The target was ADP-ribosyl-(dinitrogen reductase) hydrolase from Pseudomonadota, possibly a single domain of it: MTQPQDNEPRFVISPKILAKLNEKHAVTEQEVIECFYNSDDGDDLEDTREQHQTLPPTLWFLAYTDKGRLLKVCFVFQEEKQTFYVKSAYEPNTAEITLFNALTGKDYYY

The starting binder was a nanobody, numbered sequentially along its chain: EVQLLESGGGEVQPGGSLRLSCAASGFTVEDYIMSWYRQAPGKQREWVSVILESGKKYYAESVKGRFTISRDNAKNTLYLQMSSLRAEDTAVYYCARIEPGEDFKYEVSWGQGTLVTVKP

In silico complex, binder last:
Amino acid sequence: MTQPQDNEPRFVISPKILAKLNEKHAVTEQEVIECFYNSDDGDDLEDTREQHQTLPPTLWFLAYTDKGRLLKVCFVFQEEKQTFYVKSAYEPNTAEITLFNALTGKDYYY
Amino acid sequence: EVQLLESGGGEVQPGGSLRLSCAASGFTVEDYIMSWYRQAPGKQREWVSVILESGKKYYAESVKGRFTISRDNAKNTLYLQMSSLRAEDTAVYYCARIEPGEDFKYEVSWGQGTLVTVKP
């Protein structure tokens, strides 16, 4: 895993979440990290549903892995620790692609 | 028991207009993200328009300026006003409710569809 040359934030994926990503979604830790580096930082959307309201808030985005797989990534960023805490990642469905494209003006597709 | 019932489809000449309706039951339309999709024969279903809970509206580029999404909360009904219709607008049009699902996912509830045919 290559670290950037300046102050890059940390990524934390707990063992429980990583196991779920691998087993349920066939998503690797490497793919998640690729998505963070491939995303446009200005396009993070807030998940405002009551059961996911957190402090800091849960955010999500769509991005392609280096090999072109489209993923939705859900995370919390703790600014004091400069750390992304990954909550989930999986291939988005039609609704998630629709919402992301409508709200960001991007044109993601499977 | 969520139900979405589309109506208002039919045959129309190019340049014509139609208004599609989606009568909703089992929920309040203004509390959910509502959307129209369409599917032409042999093609994948594609997004047309979405209206958020806030009332903000978004459109696919191919329909901007020609289609308007709206809702009538008193009638619990979603609308798609279509104008300047073209042959490429021929499709089955689906009303959709987008809602939170398990984990972090969104889920879609679909209507049965209503056919719009724009005759050449």
């Amino acid at each position: 895993m290559t670290q950037p040359q300046d102050n890059e934030p940390r990524f934390v994926i707990s063992p429980k979440i990583l196991a779920k990503l691998n087993e349920k979604h066939a998503v690797t830790e490497q793919e998640v990290i690729e998505c963070f580096y491939n995303s446009d930082d200005g396009d993070d959307l807030e998940d405002t549903r009551e059961q996911h309201q957190t402090l800091p808030p849960t955010l999500w985005f769509l991005a392609y892995t280096d090999k072109g797989r489209l993923l939705k990534v859900c995370f919390v960023f703790q600014e004091e620790k400069q750390t992304f805490y990954v909550k989930s990642a999986y291939e988005p469905n039609t609704a998630e692609i629709t919402l992301f494209n409508a709200l960001t003006g991007k044109d993601y597709y499977y | 028991e969520v139900q979405l019932l589309e109506s208002g489809g039919g045959e129309v000449q190019p340049g014509g207009s139609l208004r599609l309706s989606c009568a909703a039951s089992g929920f309040t339309v203004e509390d959910y993200i509502m959307s129209w999709y369409r599917q032409a024969p042999g093609k994948q279903r594609e997004w047309v328009s979405v209206i958020l809970e806030s009332g903000k509206k978004y459109y696919a580029e191919s329909v901007k300026g020609r289609f308007t999404i709206s809702r009538d909360n008193a009638k619990n009904t979603l609308y798609l006003q279509m104008s300047s219709l073209r042959a490429e607008d021929t499709a089955v049009y689906y009303c959709a409710r987008i809602e939170p699902g398990e984990d972090f996912k969104y889920e879609v509830s679909w209507g049965q569809g209503t056919l719009v045919t724009v005759k050449p």

All structures and outcomes here were predicted, and none was measured.

## Step 1: I98F

I98F against the starting design: predicted binding favored the variant. In CDR3, isoleucine had touched only target A95, whereas the larger phenylalanine also reached T98 and L99, probably covering that helix better. Binder D103 gained hydrogen bonds to target H25 and S88, although two backbone bonds from the loop were lost. The variant became the template, the best design so far and the basis for further edits.

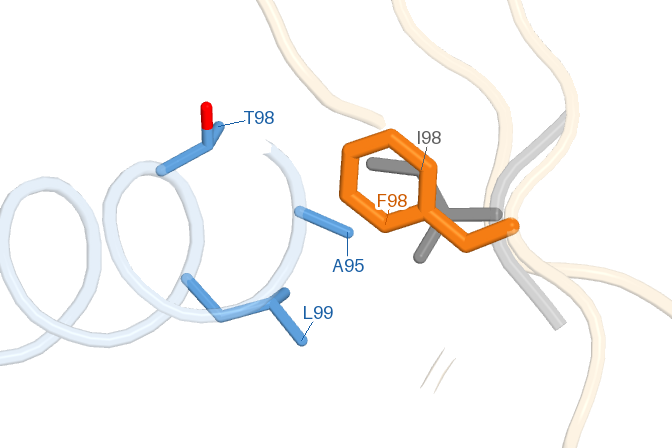
I98F beside target A95, T98 and L99, with the old side chain gray, the new one orange and target residues blue. Here and below, any dashes link polar atoms that lie close in one sampled model; the text goes by what most predictions agree on, which may be fewer bonds.

## Step 2: Y106D

Carrying Y106D, the binder was predicted to bind far more weakly than the template. This CDR3 tyrosine had rested against target E96 and L99, with backbone hydrogen bonds to N93 and E96. The variant could not be placed reliably, but losing a ring and putting a negative charge near target E96 were plausible causes.

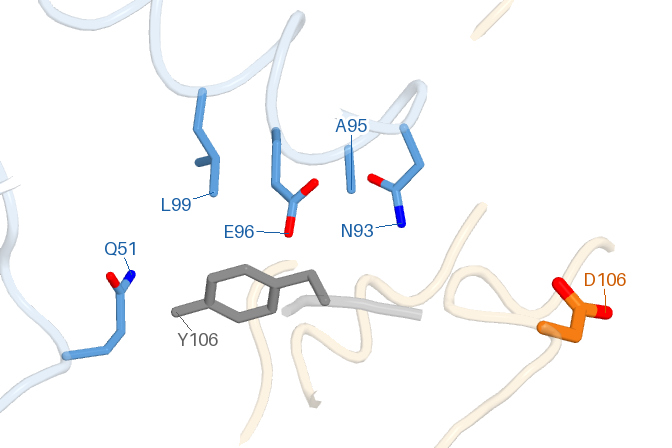
Y106D laid onto the template's pose, near target N93, E96 and L99.

## Step 3: F98M/D103G

Of the template and the F98M/D103G variant, the better predicted binder was the template. Methionine kept contact with target A95 and L99 but missed T98. Glycine, also in CDR3, gave up the aspartate's salt bridge to target K20 and hydrogen bonds to H25 and S88. Either edit could have contributed.

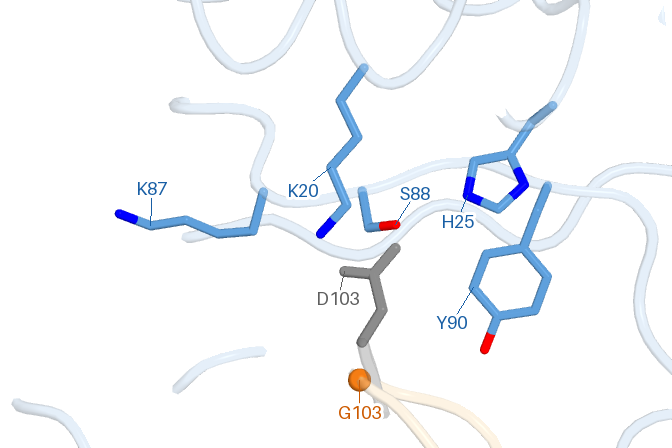
D103G beside target K20, H25 and S88.

## Step 4: E53D/D103P

E53D/D103P against the template: the predicted advantage lay with the template. Neither acid at CDR2 position 53 held a steady contact. Proline, lacking a charge and a backbone NH, only grazed target K20, R49 and Y90. The loss of the aspartate's polar bonds seemed the likelier cause, though it was not isolated.

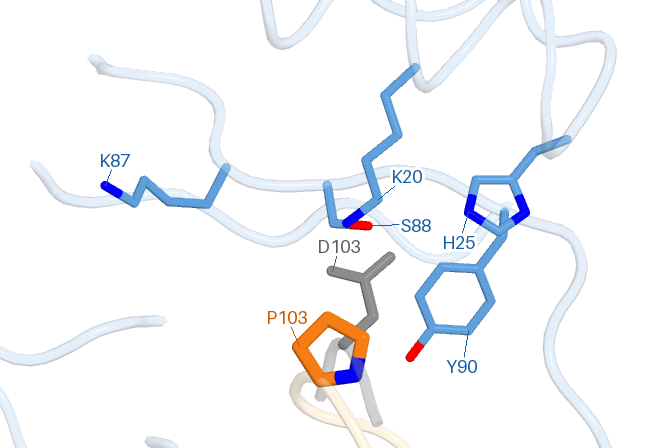
D103P beside target K20, H25, S88 and Y90.

## Step 5: K105R

With K105R, the modelled interaction was stronger than the template's. Like lysine, this CDR3 arginine lay against target Y90 and bonded to it through the backbone. It added a backbone bond to target R49, a hydrogen bond to the E91 backbone and a salt bridge with E96. Its broad guanidinium group probably helped by reaching several partners at once. The edit was carried forward.

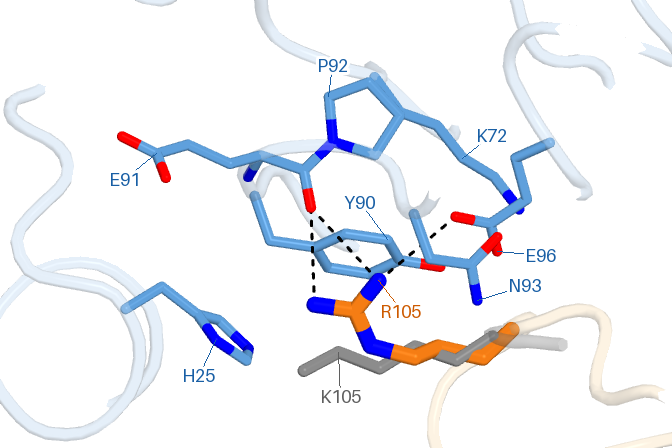
K105R among target Y90, E91 and E96.

## Step 6: R105I

Between the template and the R105I variant, the predictions preferred the template. Isoleucine preserved the backbone bonds to target R49 and Y90 and still touched Y90. A hydrocarbon side chain could not replace the polar links to target E91 and E96, which likely explained the drop.

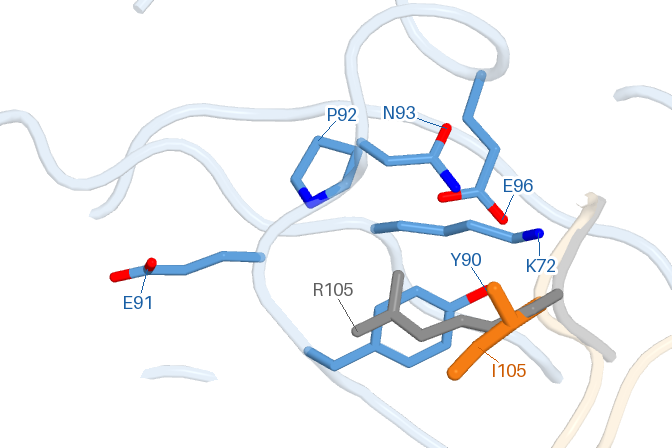
R105I among target Y90, E91 and E96.

## Step 7: E107T/V108L

E107T/V108L against the template: the variant led in computed binding. Near the end of CDR3, leucine settled against target A95, which the shorter valine had only brushed. Threonine lightly touched target N93, where glutamate had had no steady partner, and binder G101 regained a backbone bond to target R49. Better packing or the removal of a negative charge may have helped. Both edits entered the template.

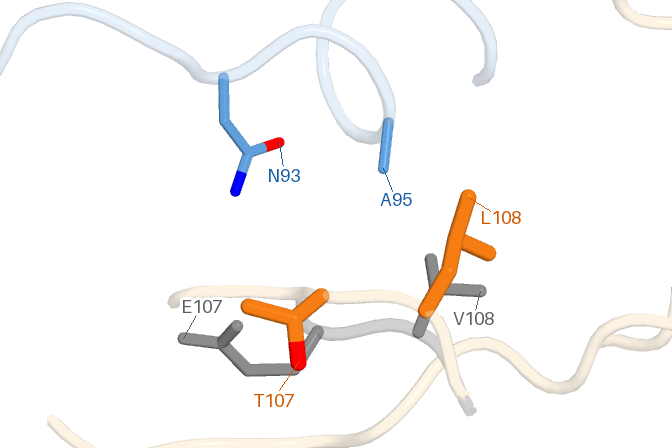
E107T/V108L beside target N93 and A95.

## Step 8: R105T

Carrying R105T, the binder was expected to bind more weakly than the template. Threonine still touched target Y90, but binder positions 103 and 105 both lost their backbone bonds to it. Arginine's links to target E91 and E96 were no longer steady in this template, so its advantage may also have involved supporting the loop's shape.

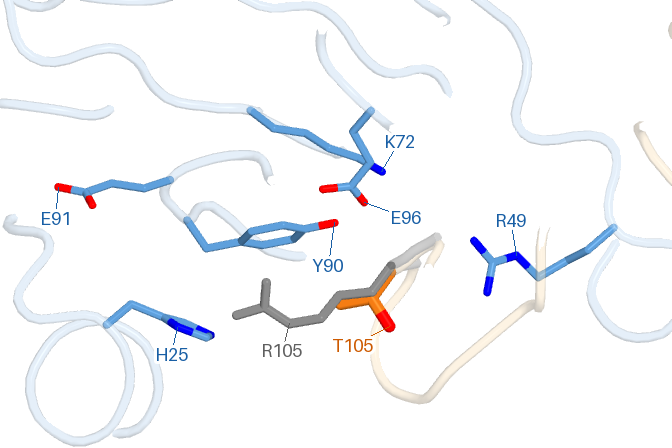
R105T near target R49, Y90, E91 and E96.

## Step 9: Y106W

Of the template and the Y106W variant, the template had the stronger predicted binding. Tryptophan kept tyrosine's contacts and added packing against target R49 and E96. However, binder G101 and D103 lost their backbone bonds to target R49 and Y90, respectively, suggesting that the bulkier ring disturbed the loop.

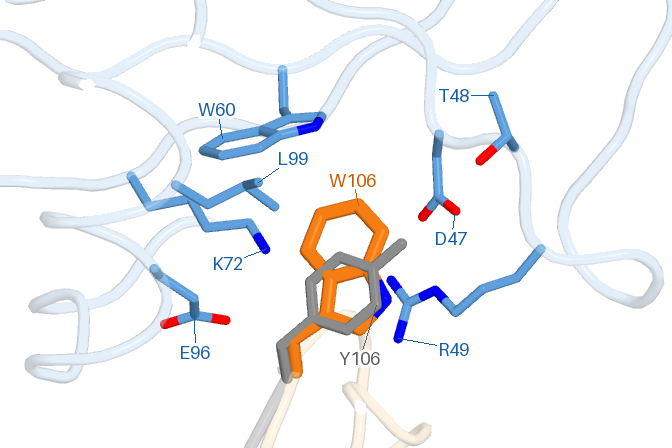
Y106W among target R49, E96 and L99.

## Step 10: E53T/D103H

E53T/D103H against the template: a large predicted advantage to the template. Binder E53 by now formed a hydrogen bond to target T48, which threonine lost. Histidine kept the backbone bond to target Y90 but none of the aspartate's links to K20, H25 and S88. Two backbone bonds to target R49 also disappeared. This fitted a need for an acid at 103, although both edits removed contacts.

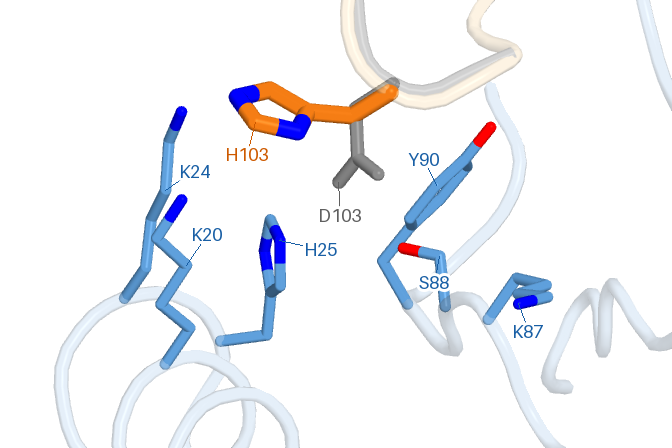
D103H beside target K20, H25, S88 and Y90.

## Step 11: Y58F

With Y58F, modelled binding roughly matched that of the template. Both rings at this CDR2 position lay against target A102 and L103, so the hydroxyl appeared to add little on this nonpolar patch. The template kept tyrosine.

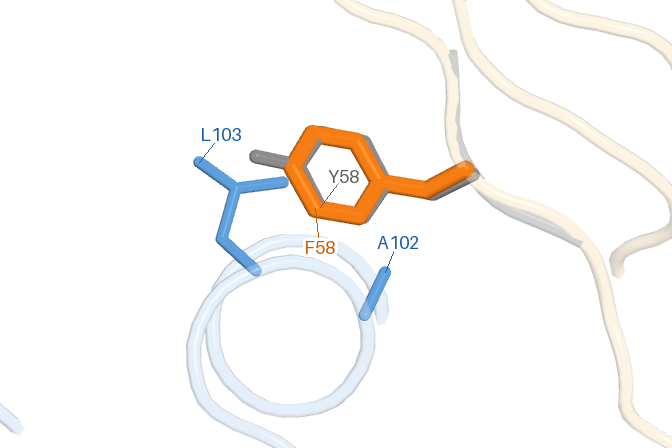
Y58F beside target A102 and L103.

## Step 12: F98I/D103G

Between the template and the F98I/D103G variant, the better predicted binder was by far the template. Isoleucine touched target L99 but lost A95. Glycine made backbone bonds to target R49 and H52 while abandoning K20, H25, S88 and Y90. Step 1 had already ranked isoleucine below phenylalanine, and removing the aspartate probably deepened the loss.

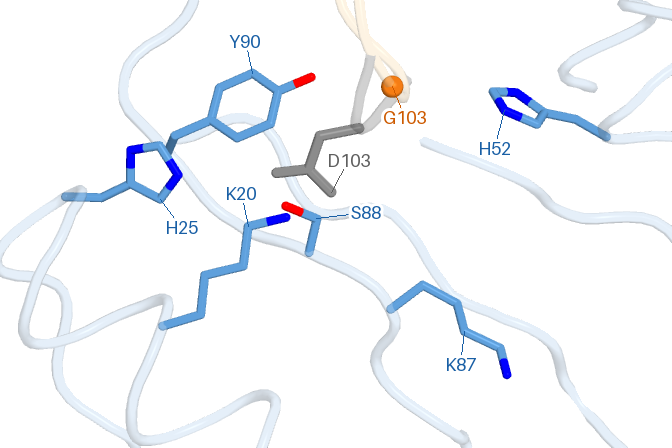
D103G near target K20, H25, H52 and S88.

## Step 13: I33L

I33L against the template: about a tie in predicted binding. Both isomers at this CDR1 position contacted target L99, which suggested that either hydrophobic shape would serve. Isoleucine stayed.

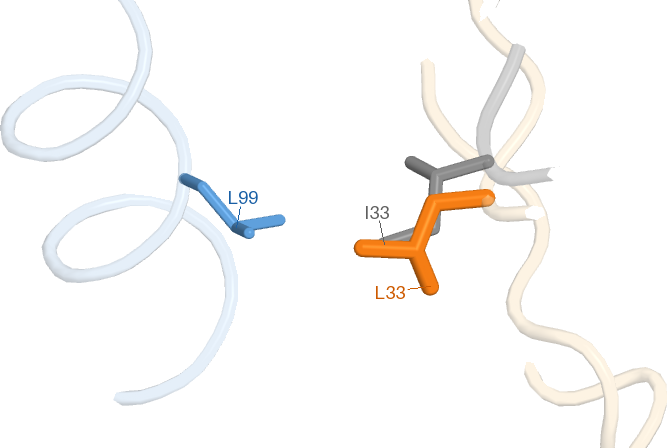
I33L beside target L99.

## Step 14: R105G

Carrying R105G, the binder formed a much weaker computed interaction than the template did. Glycine retained the backbone bonds to target R49 and Y90 but had no side chain to lay against Y90. Binder G101 and D103 each lost a backbone bond too, so added flexibility may have compounded the missing packing.

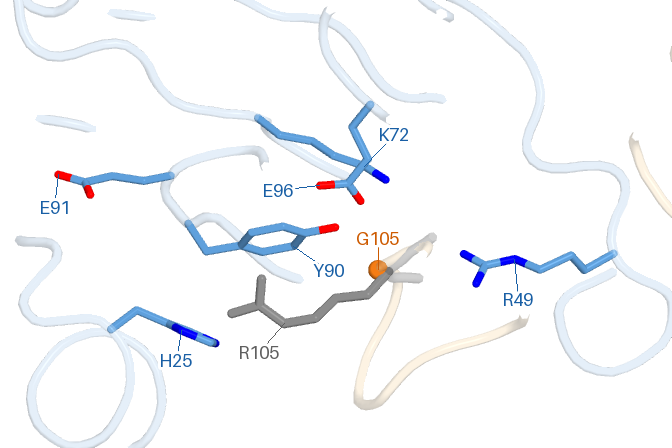
R105G near target R49, Y90 and E96.

## Step 15: F104Y/R105W

Of the template and the F104Y/R105W variant, the predictions strongly favored the template. In CDR3, F104 had sat against target T58, C74 and K87, with backbone bonds to R49, K72 and Y90. Tyrosine kept these and added contact with target H52 and S88, while tryptophan kept arginine's contacts. Binder D103 lost its bond to target Y90, and binder Y106 its contact with target L99, but these changes did not readily explain so large a drop.

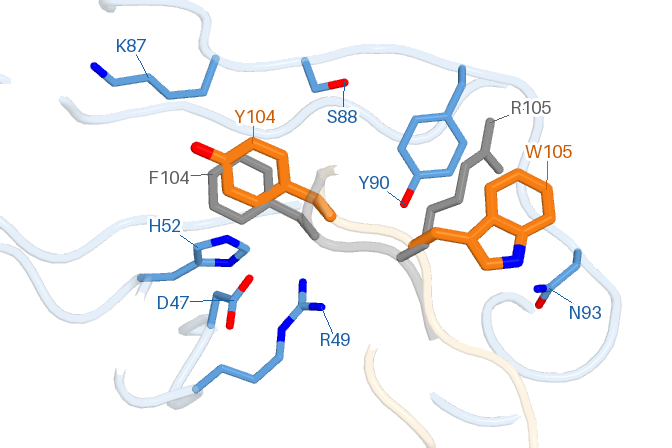
F104Y/R105W among target R49, H52, K87, S88 and Y90.

## Step 16: F98M/P100G

F98M/P100G against the template: modelled binding favored the template. Methionine held target L99 but lost A95. The CDR3 proline had leaned on target R49, whereas glycine only skimmed R49 and Q51. Thinner packing and a looser loop were both plausible, and the two edits could not be separated.

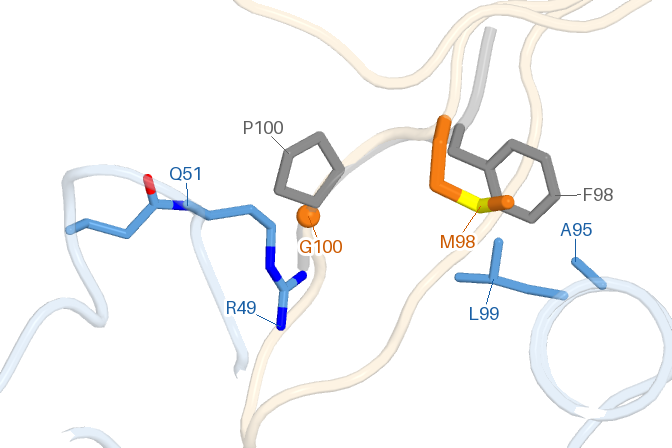
F98M/P100G near target R49, Q51, A95 and L99.

## The resulting design

The best design of the series carried I98F/K105R/E107T/V108L and was predicted to bind far better than the start: EVQLLESGGGEVQPGGSLRLSCAASGFTVEDYIMSWYRQAPGKQREWVSVILESGKKYYAESVKGRFTISRDNAKNTLYLQMSSLRAEDTAVYYCARFEPGEDFRYTLSWGQGTLVTVKP

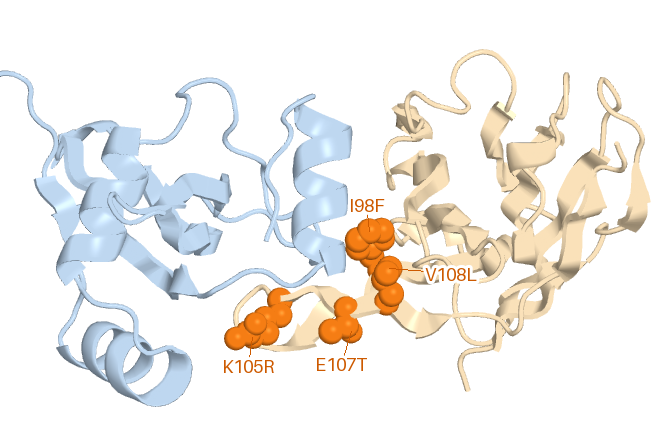
The whole final complex, with the target pale blue, the binder pale orange and side chains that differ from the start as orange spheres.

## What the target wanted

CDR3 carried most of the modelled interface. Against the target helix bearing A95 and L99, the predictions favored ample hydrophobic side chains: phenylalanine at binder position 98, and leucine at 108, tested only together with T107. Binder I33, Y37, W47, L52 and Y58 extended this cover over target T98, L99, A102 and L103, with leucine tolerated at 33 and phenylalanine at 58.

On the polar side, the predictions favored aspartate at binder position 103, facing target K20, H25 and S88, although its replacements always came with a second edit. They also favored arginine at 105, lying on target Y90, flanked by binder F104 and Y106 in a stretch held by backbone hydrogen bonds. They argued against glycine substitutions in this loop, uncharged residues at 103 or 105, aspartate or tryptophan at 106, and enlarging 104 and 105 together.